# Antibody Fv variants against a Desulfobacterales PH domain-containing protein

Target, a PH domain-containing protein from Desulfobacterales: MTFFTWREKQWVKKNYNKKDIIALGFGITCFGLSSNHGSLNKYKGFLLVHKKGLMFKGRYSDIIFDIPIQSIKKVYHGDSHKETRLYQSAVKVDFLTQPEINSKTIDTIAFKVAYPAQWIKIVKKHLLHESIADTV

Starting Fv, with heavy and light chains each numbered sequentially: VH: QVQLQQSGPELVRPGVSVKISCKGSGYIINGYDMHWVKQSHAKSLEWIGVFFGKDSVTNYNQKFKGRATMTVDKSSSTAYMELARLTSEDSAIYYCARGPETDEYGHLPLYWGQGTSVTVSS VL: DIVLTQSPASLAVSLGQRATISCRASESLLDDGKNFLNWFQQKPGQPPKLLISAASNLASGVPARFIGSGSGTDFSLNIHPVEEDDTAMYFCQQGYDDPVTFGGGTKLEIK

Predicted structure:
Amino acid sequence: MTFFTWREKQWVKKNYNKKDIIALGFGITCFGLSSNHGSLNKYKGFLLVHKKGLMFKGRYSDIIFDIPIQSIKKVYHGDSHKETRLYQSAVKVDFLTQPEINSKTIDTIAFKVAYPAQWIKIVKKHLLHESIADTV
Amino acid sequence: QVQLQQSGPELVRPGVSVKISCKGSGYIINGYDMHWVKQSHAKSLEWIGVFFGKDSVTNYNQKFKGRATMTVDKSSSTAYMELARLTSEDSAIYYCARGPETDEYGHLPLYWGQGTSVTVSS
Amino acid sequence: DIVLTQSPASLAVSLGQRATISCRASESLLDDGKNFLNWFQQKPGQPPKLLISAASNLASGVPARFIGSGSGTDFSLNIHPVEEDDTAMYFCQQGYDDPVTFGGGTKLEIK
């Protein structure tokens, strides 16, 4: 266990009940939002799937991406983000930026994770309530 | 103002342990990270690990895990690094180094002790 | 482990000229606009001393003739004008991932 991972676990324990945590991954790279113009972003941090959504917190930055369950539209594997090639381990999430006012505006966030299929299955099951046995 | 005073040179036989001390002054030792670094005669620098003073948590370079033990005695403001089962390859200068007040720089060995020479007789 | 490759291993520079030392990282050290790459100077018989943090930030008490630059995987330390006191070993260091790693070092000599 690294120091930063230990510190991140303590932060999660302070801010979330253990019963609400579905999945937690450390050392995750976040490539930021597709709506942000310019070069591909890069943030190291942790990715949390919990009962009320998806959350990423930067390790070295103050960045927090907090995506409520009601805004999540699609989770999928992707090989590019912001017109930049990603490796096969990338997971992408499309979400509504303002679901509370019925806006149809979509943004996309991308993550490099070790087990993308596993993360996609978890998000589909717990945040999108989709069948695990969906066709290939 | 921040000063780290290390223990003196060690001449030891293969297979024994050495325990190096690093006495801090000009700051509160349990509020900061303490790094330990090995410098071989080839002048290469190798990170042994870090003791996180605020959390009393250690993280070791895998290369030294199981042989190195880092501790802090808060009452004497002294950090310790013990290295076990020494070989001639462990002959080196060993440094303690304190991190900065903030962790926004990741790991940064900022203030260094004078170094402790360890010679393992072969 | 993140490998830092320094070049050259040694160089000799005339007094008053420019010295350039390179450090290449095996993976990007850039995170949210900050580069987790530091430069240290080590004079004979002394511990390392921080020169530059975050690729380009001059450490307290370090002369402005030390200039760090670069981003991502490619970094350099420039010393201009070189002075006699600059005879030392120079190391880059990354603190982005565990284990902390250092470059192999560059020996600077004044002709």

All structures were computer models, and every effect on binding was predicted from them rather than measured.

## The light-chain loops and CDR-H3

The first variant carried light S28D, in CDR-L1, where the serine had hydrogen-bonded to target K42 through its own backbone. The modelled interface improved, and this variant became the incumbent. The aspartate kept the backbone bond and also packed against K42. Elsewhere, light Y96 gained a hydrogen bond to K42, and heavy H107 came into contact with target F3. A carboxylate beside a lysine probably offered favorable electrostatics, although no salt bridge was seen.

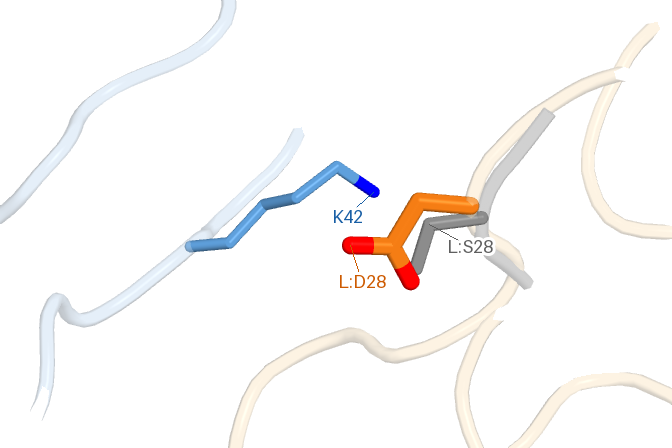
Light S28D beside target K42, with the old side chain in gray, the new one in orange and the target in blue. In every panel, a dashed line is a polar contact in that particular model; the text counts only contacts that most of the models share.

Heavy G106A added a methyl group in CDR-H3, at a glycine that had only grazed target F4 and Y60. The modelled interface was essentially unchanged, so the incumbent stood. The alanine did rest against Y60. There was evidently room for a small side chain here, but the extra contact seemed to be worth little.

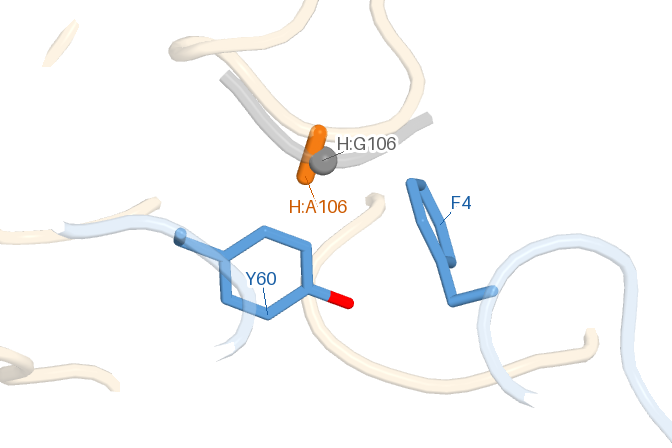
Heavy G106A with target F4 and Y60.

Light D31, in CDR-L1, lay against target Y43 and hydrogen-bonded to the backbone of target K44. When it was replaced in light D31W, the modelled interface deteriorated sharply. The variant could not be placed on the target with confidence, so its contacts were unknown. A carboxylate is well suited to accepting a hydrogen bond from a backbone amide, which an indole cannot do in the same way. The much larger ring may also have crowded the target strand.

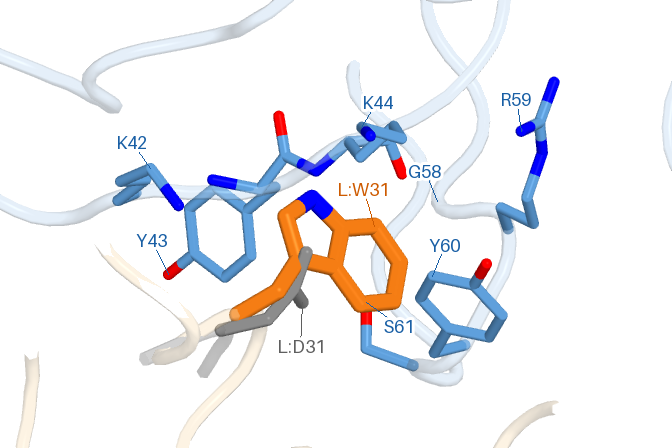
Light D31W laid onto the earlier design's pose, with target residues including K42, Y43, K44 and Y60.

The neighboring light D32 shared a main-chain hydrogen bond with target K42 and packed against target Y43 and S61. Light D32I put a branched hydrocarbon in its place. A large deterioration of the modelled interface followed, and no reliable binding pose emerged. Although a main-chain bond does not require a particular side chain, the short, polar aspartate may have helped the loop adopt the shape needed to make it.

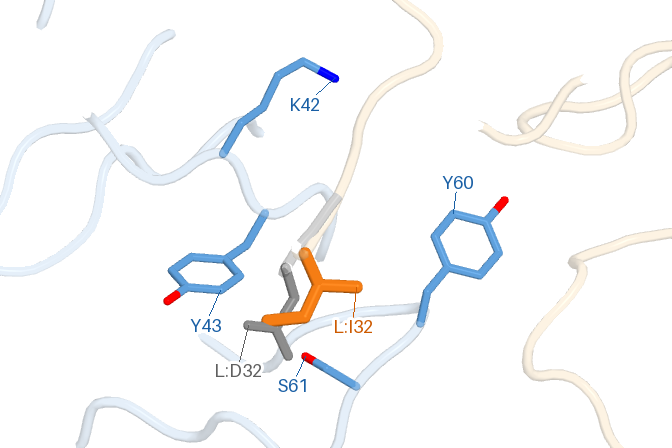
Light D32I with target K42, Y43, Y60 and S61.

In CDR-L3, light D97G removed a side chain that had formed a salt bridge with target K44. The modelled interface deteriorated severely, leaving the position of the Fv on the target uncertain. Loss of the charge pair was the simplest explanation. Glycine also makes a backbone more flexible, however, and this mutation could not separate the two effects.

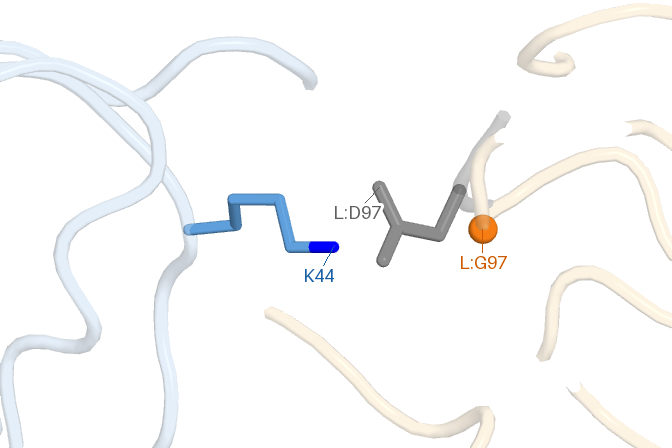
Light D97G laid onto the earlier design's pose, with target K44.

Light Y96D replaced the adjacent tyrosine, which packed against target K44 and Y60, hydrogen-bonded to target K42 and used its backbone for a further bond to Y60. Here the modelled interface deteriorated greatly, and no dependable pose was obtained. An acid might have seemed a good match for the nearby lysines, but aspartate has neither the reach of tyrosine nor its broad, flat surface. The ring was probably needed to lie against Y60 and the aliphatic part of K44.

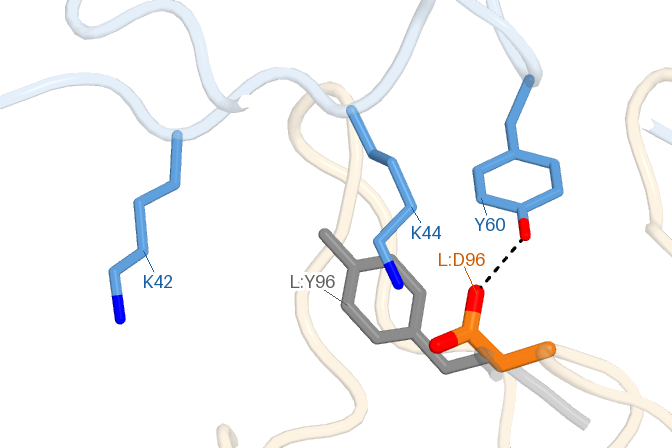
Light Y96D with target K42, K44 and Y60.

Heavy H107, in CDR-H3, rested on the helical target residues F3 and F4. With heavy H107Y, the modelled interface held about level, and the histidine was retained. The tyrosine packed against F4 but no longer against F3. Either ring apparently served at this pair of phenylalanines, and the larger one brought no advantage.

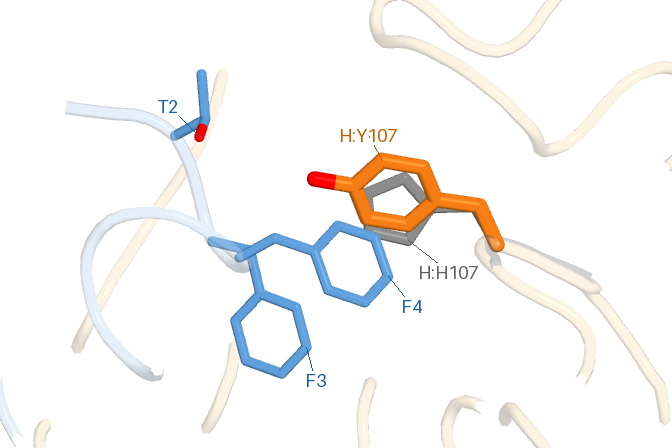
Heavy H107Y with target T2, F3 and F4.

Light F36Y added a hydroxyl to a CDR-L1 ring that packed against target Y60. The modelled interface deteriorated. The tyrosine still lay against Y60, so the contacts did not explain the result. One possibility was that the hydroxyl became partly shielded from water without finding a hydrogen-bonding partner.

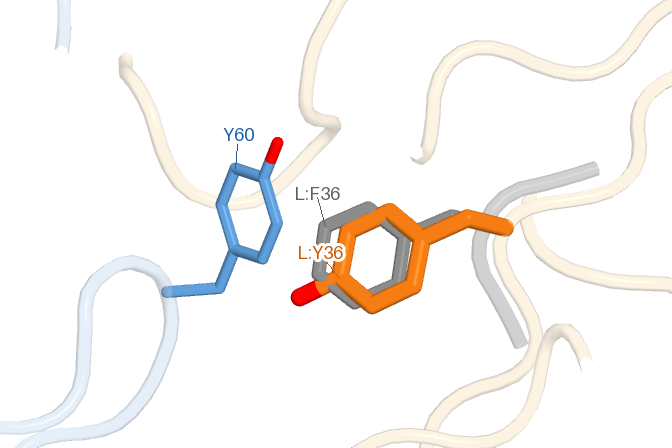
Light F36Y with target Y60.

## CDR-H2 and the light-chain contacts with target K42 and T2

Heavy N59D exchanged an amide for a carboxylate in CDR-H2, where the asparagine had packed against target T2. This mutation improved the modelled interface and joined light S28D in the incumbent. The aspartate stayed against T2 and added a hydrogen bond to the backbone of target F3. That residue lies at the start of a helix, where backbone amides lack their usual partners and negative charge tends to be favored. The carboxylate probably acted as a cap for the helix end.

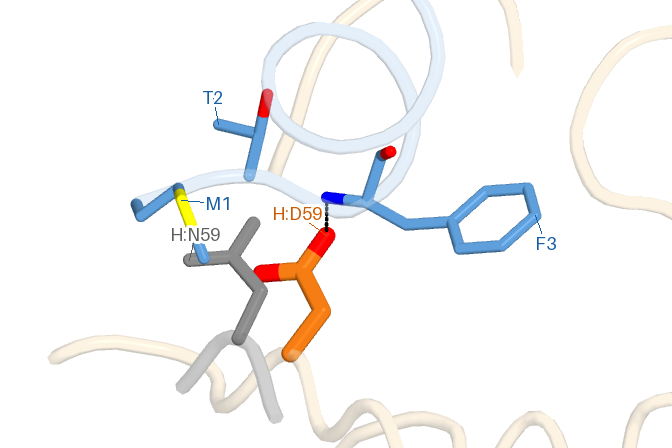
Heavy N59D with target M1, T2 and F3.

Light D28Q revisited the aspartate that packed against target K42 and bonded to it through the backbone. Relative to the incumbent, the modelled interface deteriorated, and the aspartate was kept. Glutamine preserved the backbone bond but lost the packing. Hydrogen bonds to K42 from the backbone of light L30 and from light Y96 also disappeared. Since both neutral residues, serine and glutamine, fared worse than aspartate, a short acidic side chain may have helped hold the lysine where its other partners could reach it.

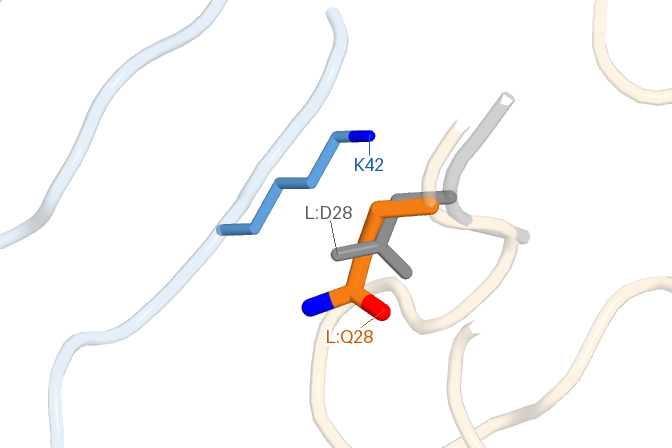
Light D28Q with target K42.

Light D98, in CDR-L3, packed against target T2. Converting it to the amide, in light D98N, made the modelled interface deteriorate. The asparagine was left only brushing T2. Because the two side chains are almost the same size, charge or hydrogen-bonding character was a likelier cause than bulk. An acid may have been preferred near the start of the target helix, as at heavy position 59.

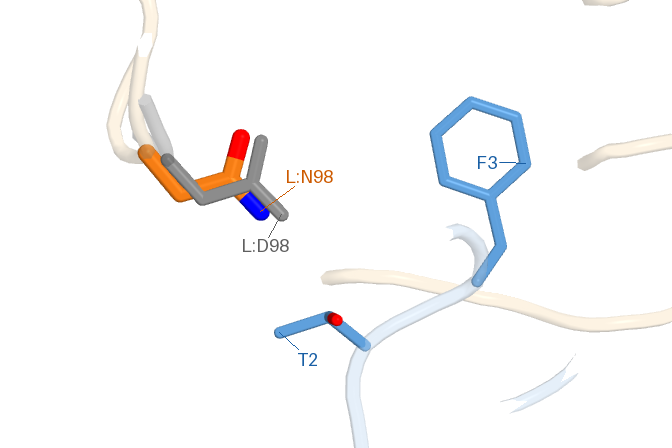
Light D98N with target T2 and F3.

Heavy F52V shrank a CDR-H2 side chain that had packed against target F3. The modelled interface improved, and the valine was carried forward in a new incumbent alongside light S28D and heavy N59D. It maintained the contact with F3, and heavy D59 now packed against that residue too. The smaller hydrophobic side chain may have let the target ring settle more closely into the loop than a second phenylalanine had allowed.

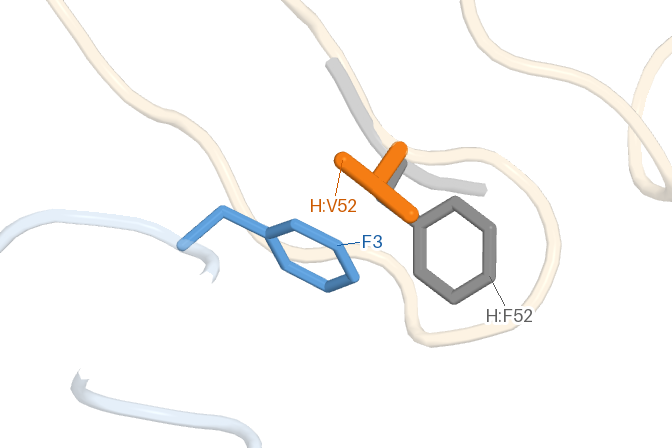
Heavy F52V with target F3.

Heavy D59K reversed the charge of the residue that packed against target T2 and F3 and hydrogen-bonded to the F3 backbone. The result was a steep deterioration of the modelled interface. The lysine touched T2 and F3 and reached target W6 as well, but the backbone bond was gone, and heavy V57 lost its contact with F3. Lysine cannot accept a hydrogen bond from a backbone amide, and its positive charge would be poorly placed at the start of a helix. The order of preference, aspartate over asparagine and far above lysine, fitted the capping interpretation.

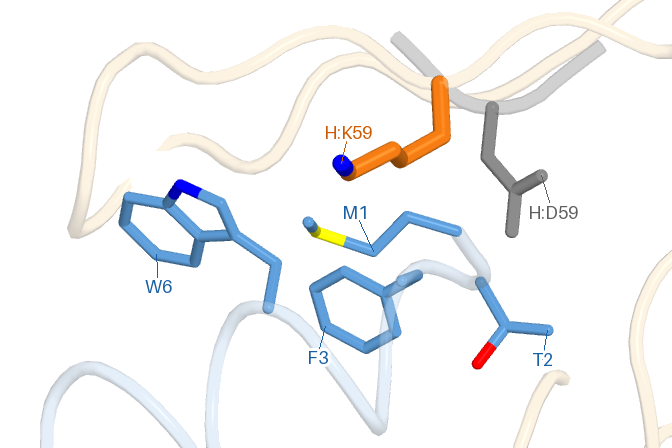
Heavy D59K with target M1, T2, F3 and W6.

## Acidic residues facing the target helix and strand

Heavy D103, in CDR-H3, packed against target F4 and formed a salt bridge with target R7. Heavy D103N neutralized it. There was no appreciable change in the modelled interface, and the incumbent remained. The asparagine kept the F4 contact while giving up the salt bridge. That charge pair thus appeared to contribute little, perhaps because water competed effectively for both partners.

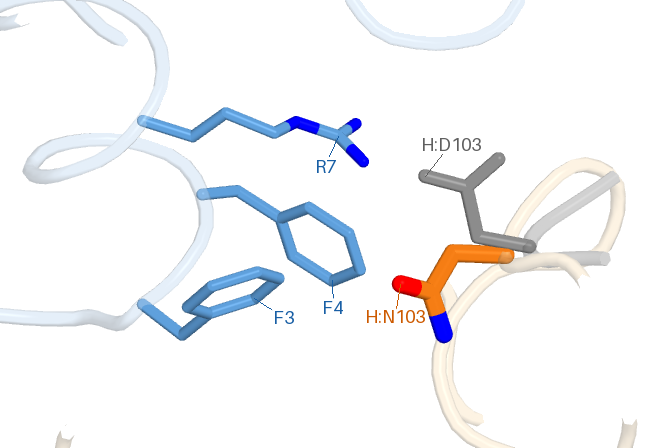
Heavy D103N with target F3, F4 and R7.

Heavy D55I placed a hydrophobic side chain in CDR-H2, at an aspartate that rested against target W6. The modelled interface deteriorated substantially. Isoleucine packed against both W6 and target F3, but heavy V57 and D59 lost their packing against F3, suggesting that the new side chain disturbed the fit around that ring. Loss of negative charge may also have mattered, since D55 had paired with target R7 in the starting model, although that salt bridge was absent from the incumbent.

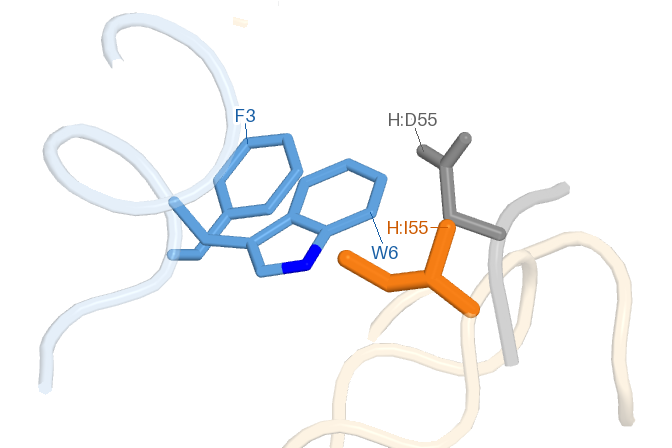
Heavy D55I with target F3 and W6.

Light D32E lengthened, by one methylene, the CDR-L1 acid that packed against target Y43 and S61 and shared a main-chain bond with target K42. Against the incumbent, the modelled interface deteriorated by a wide margin. Glutamate retained those contacts and even added a hydrogen bond to Y43, while across the interface heavy D103 lost contact with target F4. The local contacts did not account for so large an effect. Taken with the isoleucine variant, the result suggested that this site needed the compact shape of aspartate and that charge alone was insufficient.

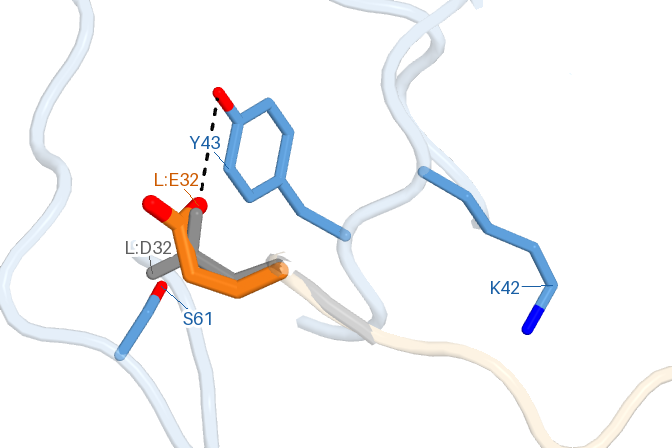
Light D32E with target K42, Y43 and S61.

## The interface as a whole

The best design combined light S28D with heavy F52V/N59D. Its modelled interface was greatly improved over that of the starting Fv and was predicted with confidence.

Final sequence: VH: QVQLQQSGPELVRPGVSVKISCKGSGYIINGYDMHWVKQSHAKSLEWIGVFVGKDSVTDYNQKFKGRATMTVDKSSSTAYMELARLTSEDSAIYYCARGPETDEYGHLPLYWGQGTSVTVSS VL: DIVLTQSPASLAVSLGQRATISCRASEDLLDDGKNFLNWFQQKPGQPPKLLISAASNLASGVPARFIGSGSGTDFSLNIHPVEEDDTAMYFCQQGYDDPVTFGGGTKLEIK

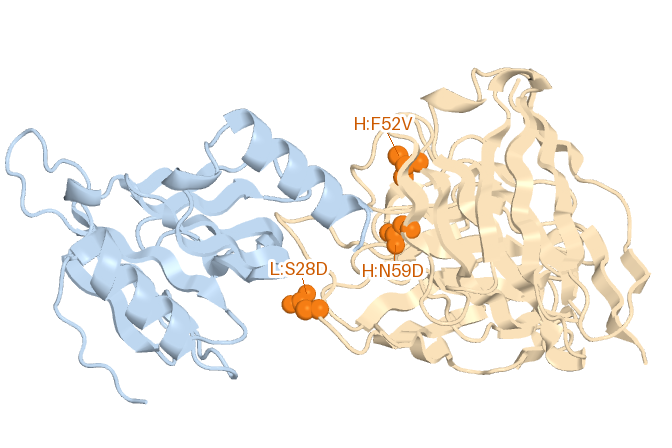
The final complex, with the target in pale blue, the Fv in pale orange and the side chains that differ from the start as orange spheres.

On the target patch formed by K42, Y43, K44, Y60 and S61, the predictions favored short acids and aromatic rings from the light chain. Aspartate was preferred at light 28 beside K42, at light 31 against the K44 backbone, at light 32 against Y43 and S61, and at light 97 opposite the K44 charge. Tyrosine at light 96 and phenylalanine at light 36 supplied the packing against Y60.

At the target's N-terminal helix, the predictions favored aspartate at heavy 59 for the F3 backbone, at light 98 beside T2 and at heavy 55 beside W6. A compact valine at heavy 52 suited F3, which it contacted together with heavy V57. CDR-H3 was more permissive, accepting asparagine at heavy 103, alanine at heavy 106 and tyrosine at heavy 107 with little predicted gain or loss.

The changes to avoid, according to the predictions, were positive charge at the helix start, hydrophobic replacements for light D31, light D32 or heavy D55, and removal of the light Y96 ring or the light D97 side chain. Even the conservative light D32E, F36Y and D98N were disfavored. Added contacts were an unreliable guide, and the predictions instead favored compact side chains that left the neighboring interactions with target K42 and F3 intact.